# Designing a minibinder against ribosomal RNA small subunit methyltransferase D

The starting design is a 92-residue minibinder that lays its second and fourth helices against ribosomal RNA small subunit methyltransferase D from Gammaproteobacteria. All structures and binding outcomes here are computed, not measured.

Target sequence: MSFLRIIGGNWRGRKISFYDRAEVRPSPDRVRETLFNWLQGEIKGARCLELYAGSGILSLEALSRGACHATLVEKSKPVYRYLVSTFRPFAISNYDLICGTAAKFLKTTSSVYDIIFMDPPFHSAELRNILPQLSNLGVIDTNSKIYVENNEPLDLPEGLAVYREGRAGRIYYYLLKPEEIISTHSRD

Starting design: MKSFSEEIEEMKEKMKNGEASEEELINFLEKVMDEAQYKIIKKVPATEEDIELFKFLKEYYEEIKDNDENEDIKLLVFIVVMVLKSFIQEQQ

This is the structural model for those sequences.
Amino acid sequence: MSFLRIIGGNWRGRKISFYDRAEVRPSPDRVRETLFNWLQGEIKGARCLELYAGSGILSLEALSRGACHATLVEKSKPVYRYLVSTFRPFAISNYDLICGTAAKFLKTTSSVYDIIFMDPPFHSAELRNILPQLSNLGVIDTNSKIYVENNEPLDLPEGLAVYREGRAGRIYYYLLKPEEIISTHSRD
Amino acid sequence: MKSFSEEIEEMKEKMKNGEASEEELINFLEKVMDEAQYKIIKKVPATEEDIELFKFLKEYYEEIKDNDENEDIKLLVFIVVMVLKSFIQEQQ
């Protein structure tokens, strides 16, 4: 619809405007509520990355709930301008807005992220191309969680395990974690 | 220094006449969006000027949406129209 609502945290009940377009579709409130319930133990103090920012609602929710920092990546210049405009009234400084591709950003960042949000355009190759690379790029550690939305069941890449999953209509959503470090001693 | 209301009227005239540069249009659209977003957060009521601006930009979008050029501009105008729509509907 025309609004997205921050569900919890310091900004609970605040609305941001949103444009409704076929290829840019926000997660339903119920999906976001479920996600942040799953993240209750990890969100406070977390360093977050949103690779396909769109509306910025996931990062705003994270910041509202006590994340220490959010980086948002958006390749569309008009959508990036929308993000700048959306964040300005919150009068905060613990975020970065990056106009560029997820791939380019991931090659240049030296940060490790506690929580990564990945909701690329439906039918894009982004999940197939980017998701398997996260472990090798040094941007996650063993405590990280990766949120993924898809319009089909996810083909889970090597190195990641499903921590949580759900479905809302045609939306398949997952919270992934790195697979446990294979102990050279654990062959049972 | 011009008020924002004066800037709106000046830009409407330039846009009707085809006289707005790309840079002028982008800067104007950003200001419209910023003002609307700020009013949403601060719960400032929409005025008749806001409603008339929404109608004007909606009509402008309808004129340009099928143009083969300026995809970024078309998307920006669409986004601003939707932000204004949200702002005005919040008053209900």

Binder helix 2 follows the target helix from Arg81 to Phe90, forming salt bridges with target Arg81 and Arg88. Binder helix 4 covers target Pro78 and Tyr82 and the neighbouring loop from Ser17 to Arg21. This is the first working design, meaning the best so far, on which new replacements are made and judged.

## F78G

Problem: What is the call on F78G: keep, cut, or indifferent?

Solution: Indifferent; predicted binding is flat. Binder Phe78 rests against target Tyr19 and Arg21, whereas glycine only grazes Tyr19. The ring appears dispensable, but the working design stays unchanged.

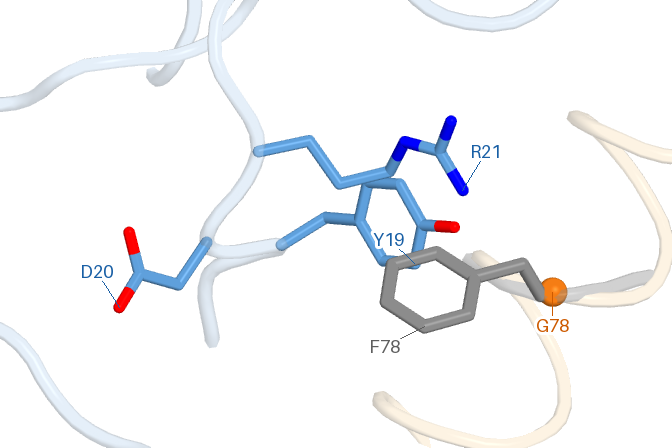
F78G beside target Tyr19, Asp20 and Arg21, with the old side chain gray, the new one orange and target residues blue. The close-ups each come from a single predicted structure, whose polar contacts are dashed; the text follows the consensus of the predictions, so the two can differ.

## D72Q/S86L/E90W

Problem: Is the effect of D72Q/S86L/E90W on affinity enhancing, neutral, or detrimental?

Solution: Strongly detrimental in the prediction, so the set is dropped. Beforehand, binder Asp72 touches target Pro78, binder Ser86 hydrogen-bonds to the backbone of target Ser2, and binder Glu90 pairs with target Lys15. The variant cannot be placed reliably, and this design alone cannot assign blame.

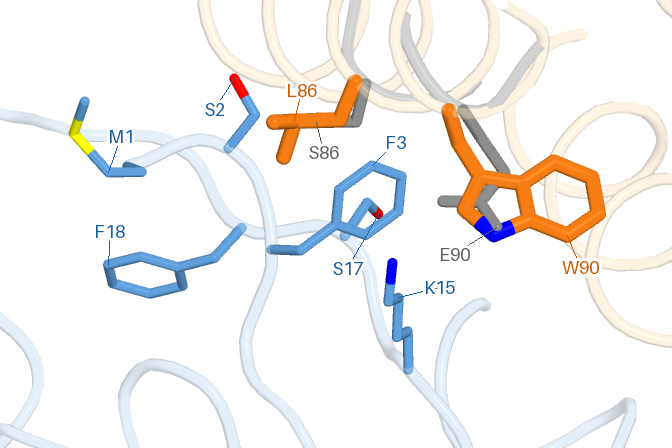
S86L/E90W laid onto the earlier pose, near target Ser2, Phe3, Lys15 and Ser17.

## D72Q

Problem: How does D72Q alone compare with the working design?

Solution: It probably underperforms by a wide margin and is discarded. Exchanging binder Asp72, next to target Pro78, for a longer, neutral side chain is enough to leave the pose uncertain. The effects of S86L and E90W remain unknown.

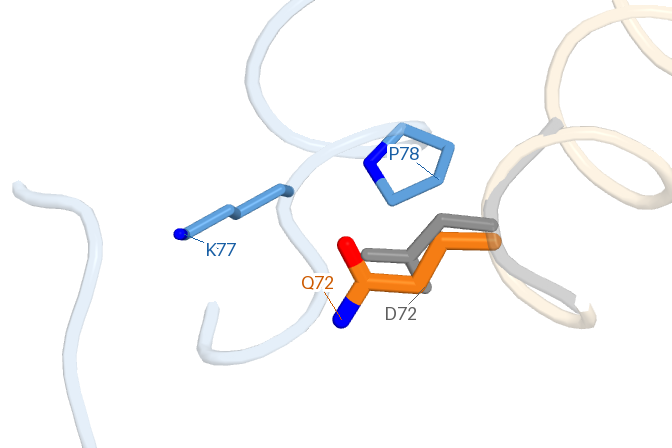
D72Q beside target Lys77 and Pro78.

## Q37N

Problem: Does Q37N help or hurt?

Solution: It helps predicted binding and joins the working design. In helix 2, binder Gln37 hydrogen-bonds to target Ser17 and Thr86; asparagine bonds to Ser17 and Ser85. The shorter amide may let the binder settle more snugly. Among other shifts, binder Ser86 loses contact with target Phe3 but gains a hydrogen bond to the backbone of target Phe18.

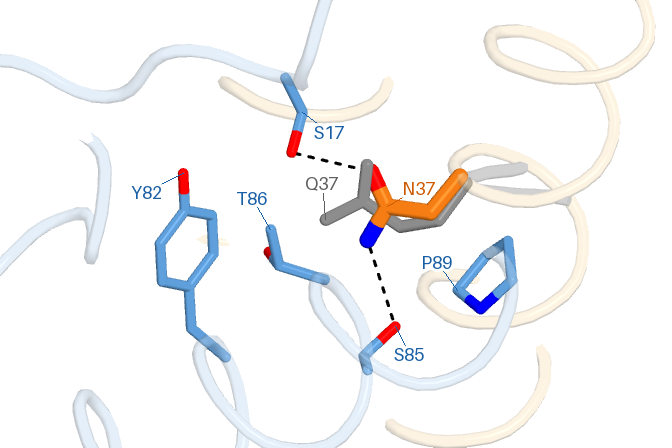
Q37N among target Ser17, Tyr82, Ser85 and Thr86.

## M33V

Problem: Does the M33V variant bind more tightly than the working design?

Solution: No, it is predicted to bind far less tightly, so methionine stays. Binder Met33 reaches from helix 2 across target Arg81, Tyr82 and Ser85. With valine, no dependable pose emerges. Its short, branched side chain probably cannot fill that space, and it is also less suited to a helix.

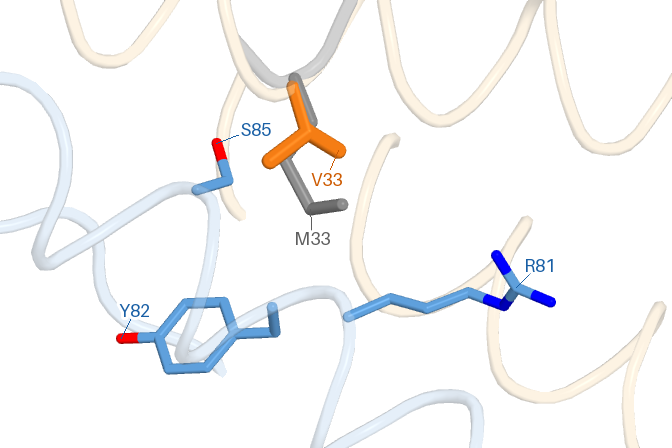
M33V laid onto the earlier pose, near target Arg81, Tyr82 and Ser85.

## D72A

Problem: Keep, cut, or indifferent: which fits D72A?

Solution: Cut; predicted binding worsens sharply. Binder Asp72 sits against target Pro78, and alanine, like glutamine, leaves the placement uncertain. That contact hardly explains such losses. Since both a smaller and a larger neutral residue fare badly, the carboxylate itself may matter.

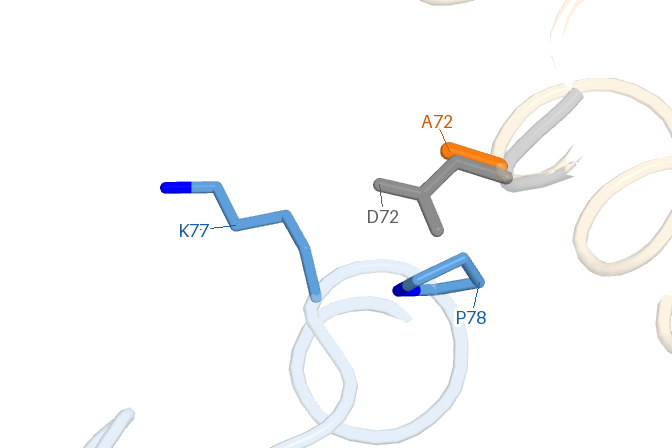
D72A laid onto the earlier pose, near target Lys77 and Pro78.

## Q89L

Problem: Would you classify Q89L as enhancing, neutral, or detrimental?

Solution: Neutral for computed affinity, so binder Gln89 remains. Either side chain meets target Ser2 from the end of helix 4, suggesting that extra hydrophobicity offers little here. Binder Ile26 also loses contact with target Arg81, at no evident cost.

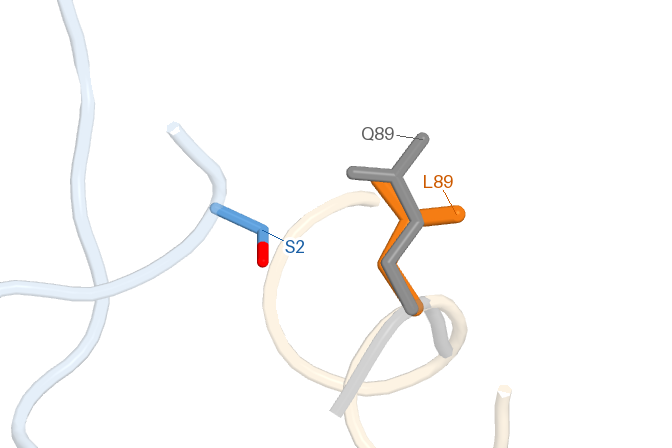
Q89L beside target Ser2.

## D34M

Problem: How does D34M fare against the working design?

Solution: It probably outperforms it and is carried forward. Binder Asp34 hydrogen-bonds to target Ser85 and forms a salt bridge with target Arg88. Methionine gives up those bonds and lies against both residues, while binder Asn37 adds packing against target Ser85. Covering this surface may be worth more than polar bonds that compete with water.

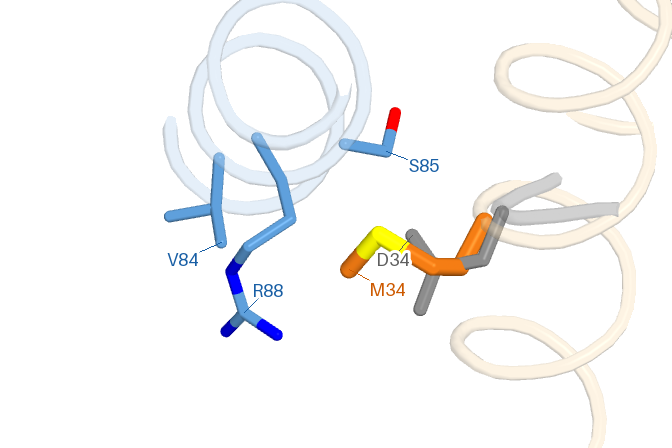
D34M beside target Val84, Ser85 and Arg88.

## I41F

Problem: Is I41F a help or a hindrance?

Solution: A help to modelled binding, and it is adopted. Binder Ile41 contacts target Pro89 and Phe90. Phenylalanine retains both and reaches target Arg14, to which its backbone also hydrogen-bonds. The larger ring plausibly covers more of this nonpolar patch.

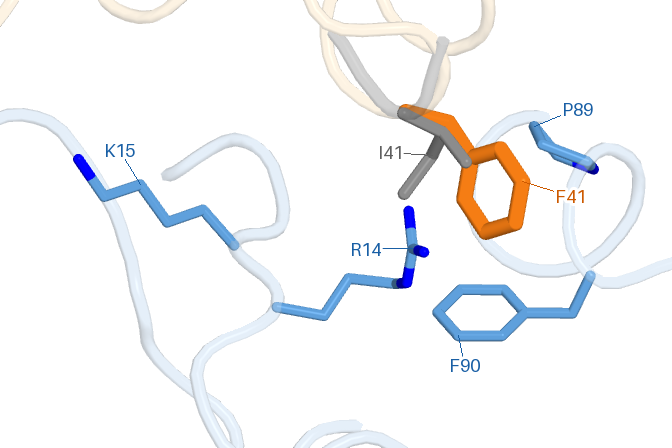
I41F among target Arg14, Lys15, Pro89 and Phe90.

## Q89A

Problem: Does Q89A give tighter binding than the working design?

Solution: No, predicted binding is about as tight, and it is not adopted. Binder Gln89 now hydrogen-bonds to target Ser2, which alanine scarcely reaches. That bond, near the ends of both chains, seems to contribute little.

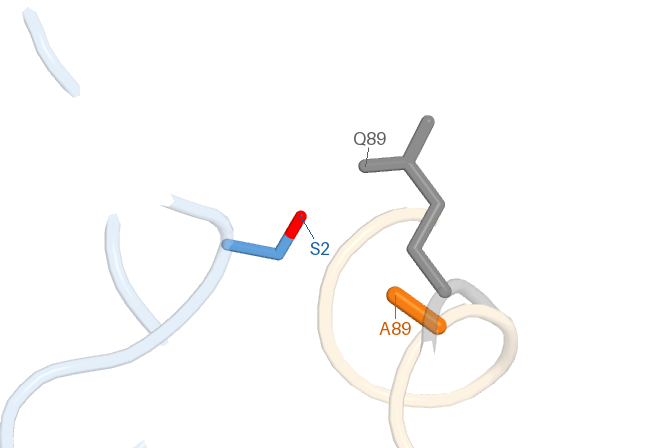
Q89A beside target Ser2.

## E30A/M34E/L75A

Problem: What is the call on E30A/M34E/L75A: keep, cut, or indifferent?

Solution: Cut; computed binding worsens greatly. E30A removes a salt bridge to target Arg81. M34E trades packing against target Arg88 for a salt bridge, and L75A loses target Arg21 while retaining Pro78. Lost nonpolar coverage is a plausible cause, but the three effects are not separated here.

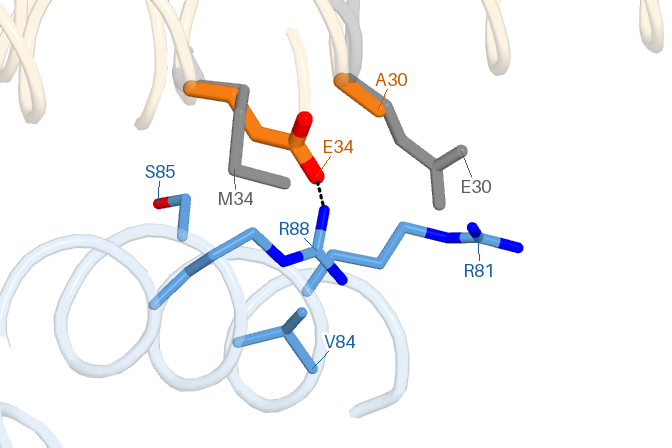
E30A/M34E near target Arg81, Val84, Ser85 and Arg88.

## Y38M/M82S/Q89A

Problem: Is Y38M/M82S/Q89A enhancing, neutral, or detrimental?

Solution: Enhancing for predicted affinity, and all three enter the working design. Binder Met38 settles against target Pro89, which tyrosine only brushes. Binder Ser82 maintains contact with target Tyr19, binder Ala89 gives up the hydrogen bond to target Ser2, and binder Met34 gains target Val84. Q89A alone is neutral, which points toward the other two replacements without singling out either.

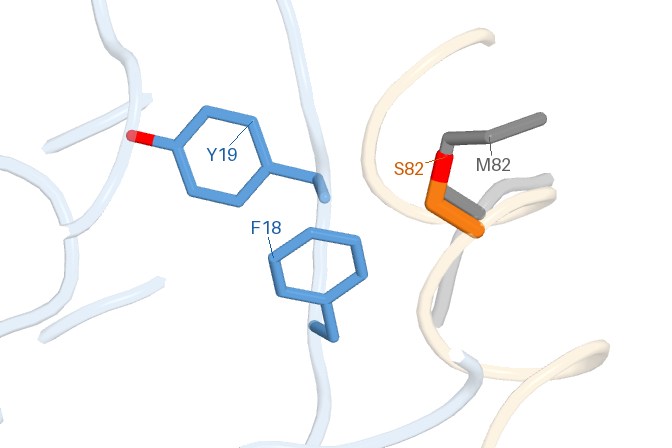
M82S beside target Phe18 and Tyr19.

## S3T/E30A/F78Y

Problem: How does S3T/E30A/F78Y compare with the working design?

Solution: It probably matches it, so nothing is carried forward. Binder position 3 makes no lasting target contact either way, and E30A removes the bridge to target Arg81. Binder Tyr78 retains the ring contacts with target Tyr19 and Arg21 and hydrogen-bonds to the backbone of Asp20. These effects could be small or could cancel.

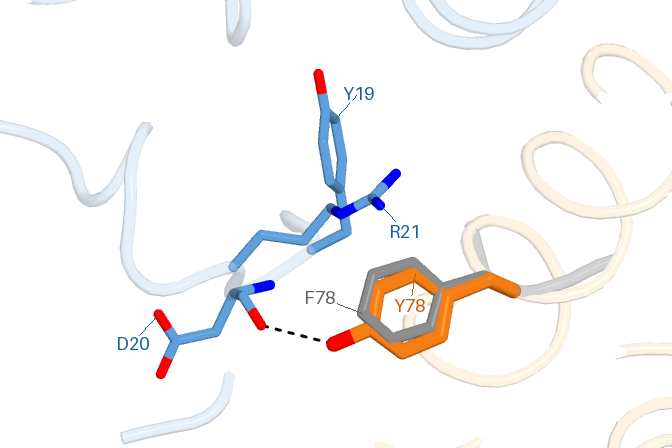
F78Y beside target Tyr19, Asp20 and Arg21.

## E30A

Problem: Does E30A alone help or hurt?

Solution: Neither, by prediction, and binder Glu30 stays. Its salt bridge with target Arg81 disappears without apparent cost. This suggests that the loss with E30A/M34E/L75A comes from M34E, L75A or both, although the working design has since changed.

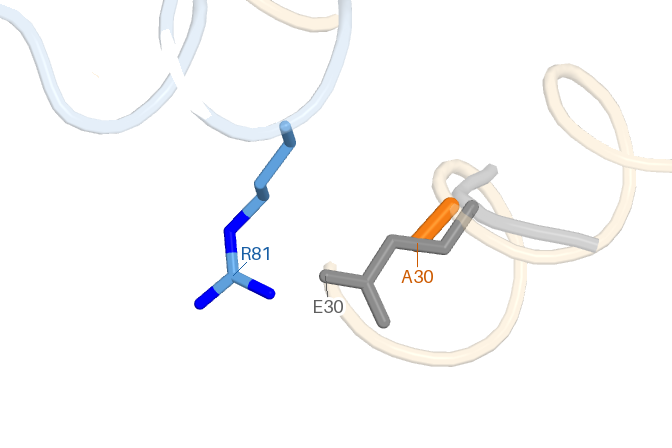
E30A beside target Arg81.

## I79F

Problem: Does the I79F variant bind more tightly than the working design?

Solution: No, it is expected to bind far less tightly and is discarded. Binder Ile79 nestles among target Tyr19, Pro78, Val79 and Tyr82. Phenylalanine touches the same residues, while binder Leu76 loses target Pro78. The contacts do not fully explain the drop; the bulky ring may wedge helix 4 outward.

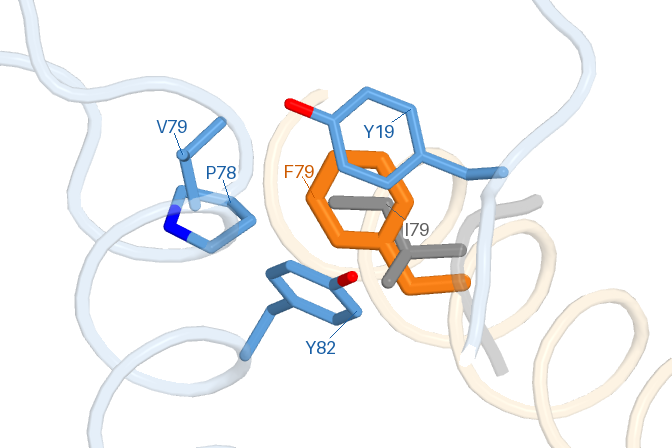
I79F among target Tyr19, Pro78, Val79 and Tyr82.

## The final design

The best design carries D34M/Q37N/Y38M/I41F/M82S/Q89A. It is predicted to bind far better than the start, and its interface is modelled with confidence.

Final sequence: MKSFSEEIEEMKEKMKNGEASEEELINFLEKVMMEANMKIFKKVPATEEDIELFKFLKEYYEEIKDNDENEDIKLLVFIVVSVLKSFIAEQQ

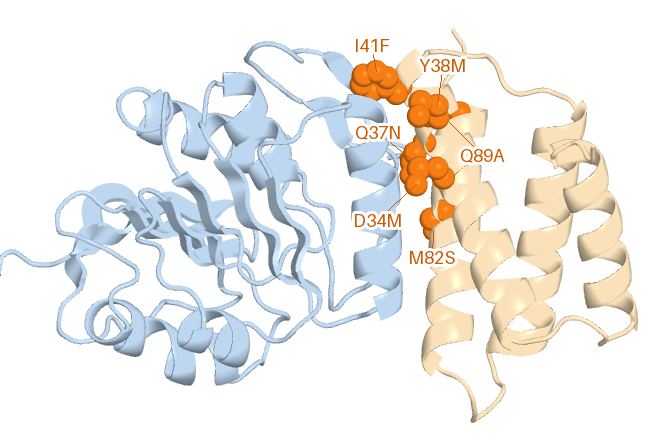
The final complex, with the target pale blue, the binder pale orange and side chains that differ from the start as orange spheres.

## What this target wants

Along binder helix 2, the predictions favor long nonpolar side chains around a short polar one. Binder Met33 and Met34 cover the target helix from Arg81 to Arg88, binder Asn37 links target Ser17 and Ser85, and binder Phe41 spans target Arg14, Pro89 and Phe90. Binder Met38 and, on helix 4, Ser82 are supported only as part of a combination.

Elsewhere on helix 4, they favor aspartate at position 72 and a compact isoleucine at 79, between target Tyr19 and Tyr82. Binder positions 30, 78 and 89 tolerate the replacements tried, so a visible contact is not necessarily a valuable one. The predictions argue against valine at 33, glutamine or alanine at 72, phenylalanine at 79, and giving up the nonpolar bulk at 34 and 75 together.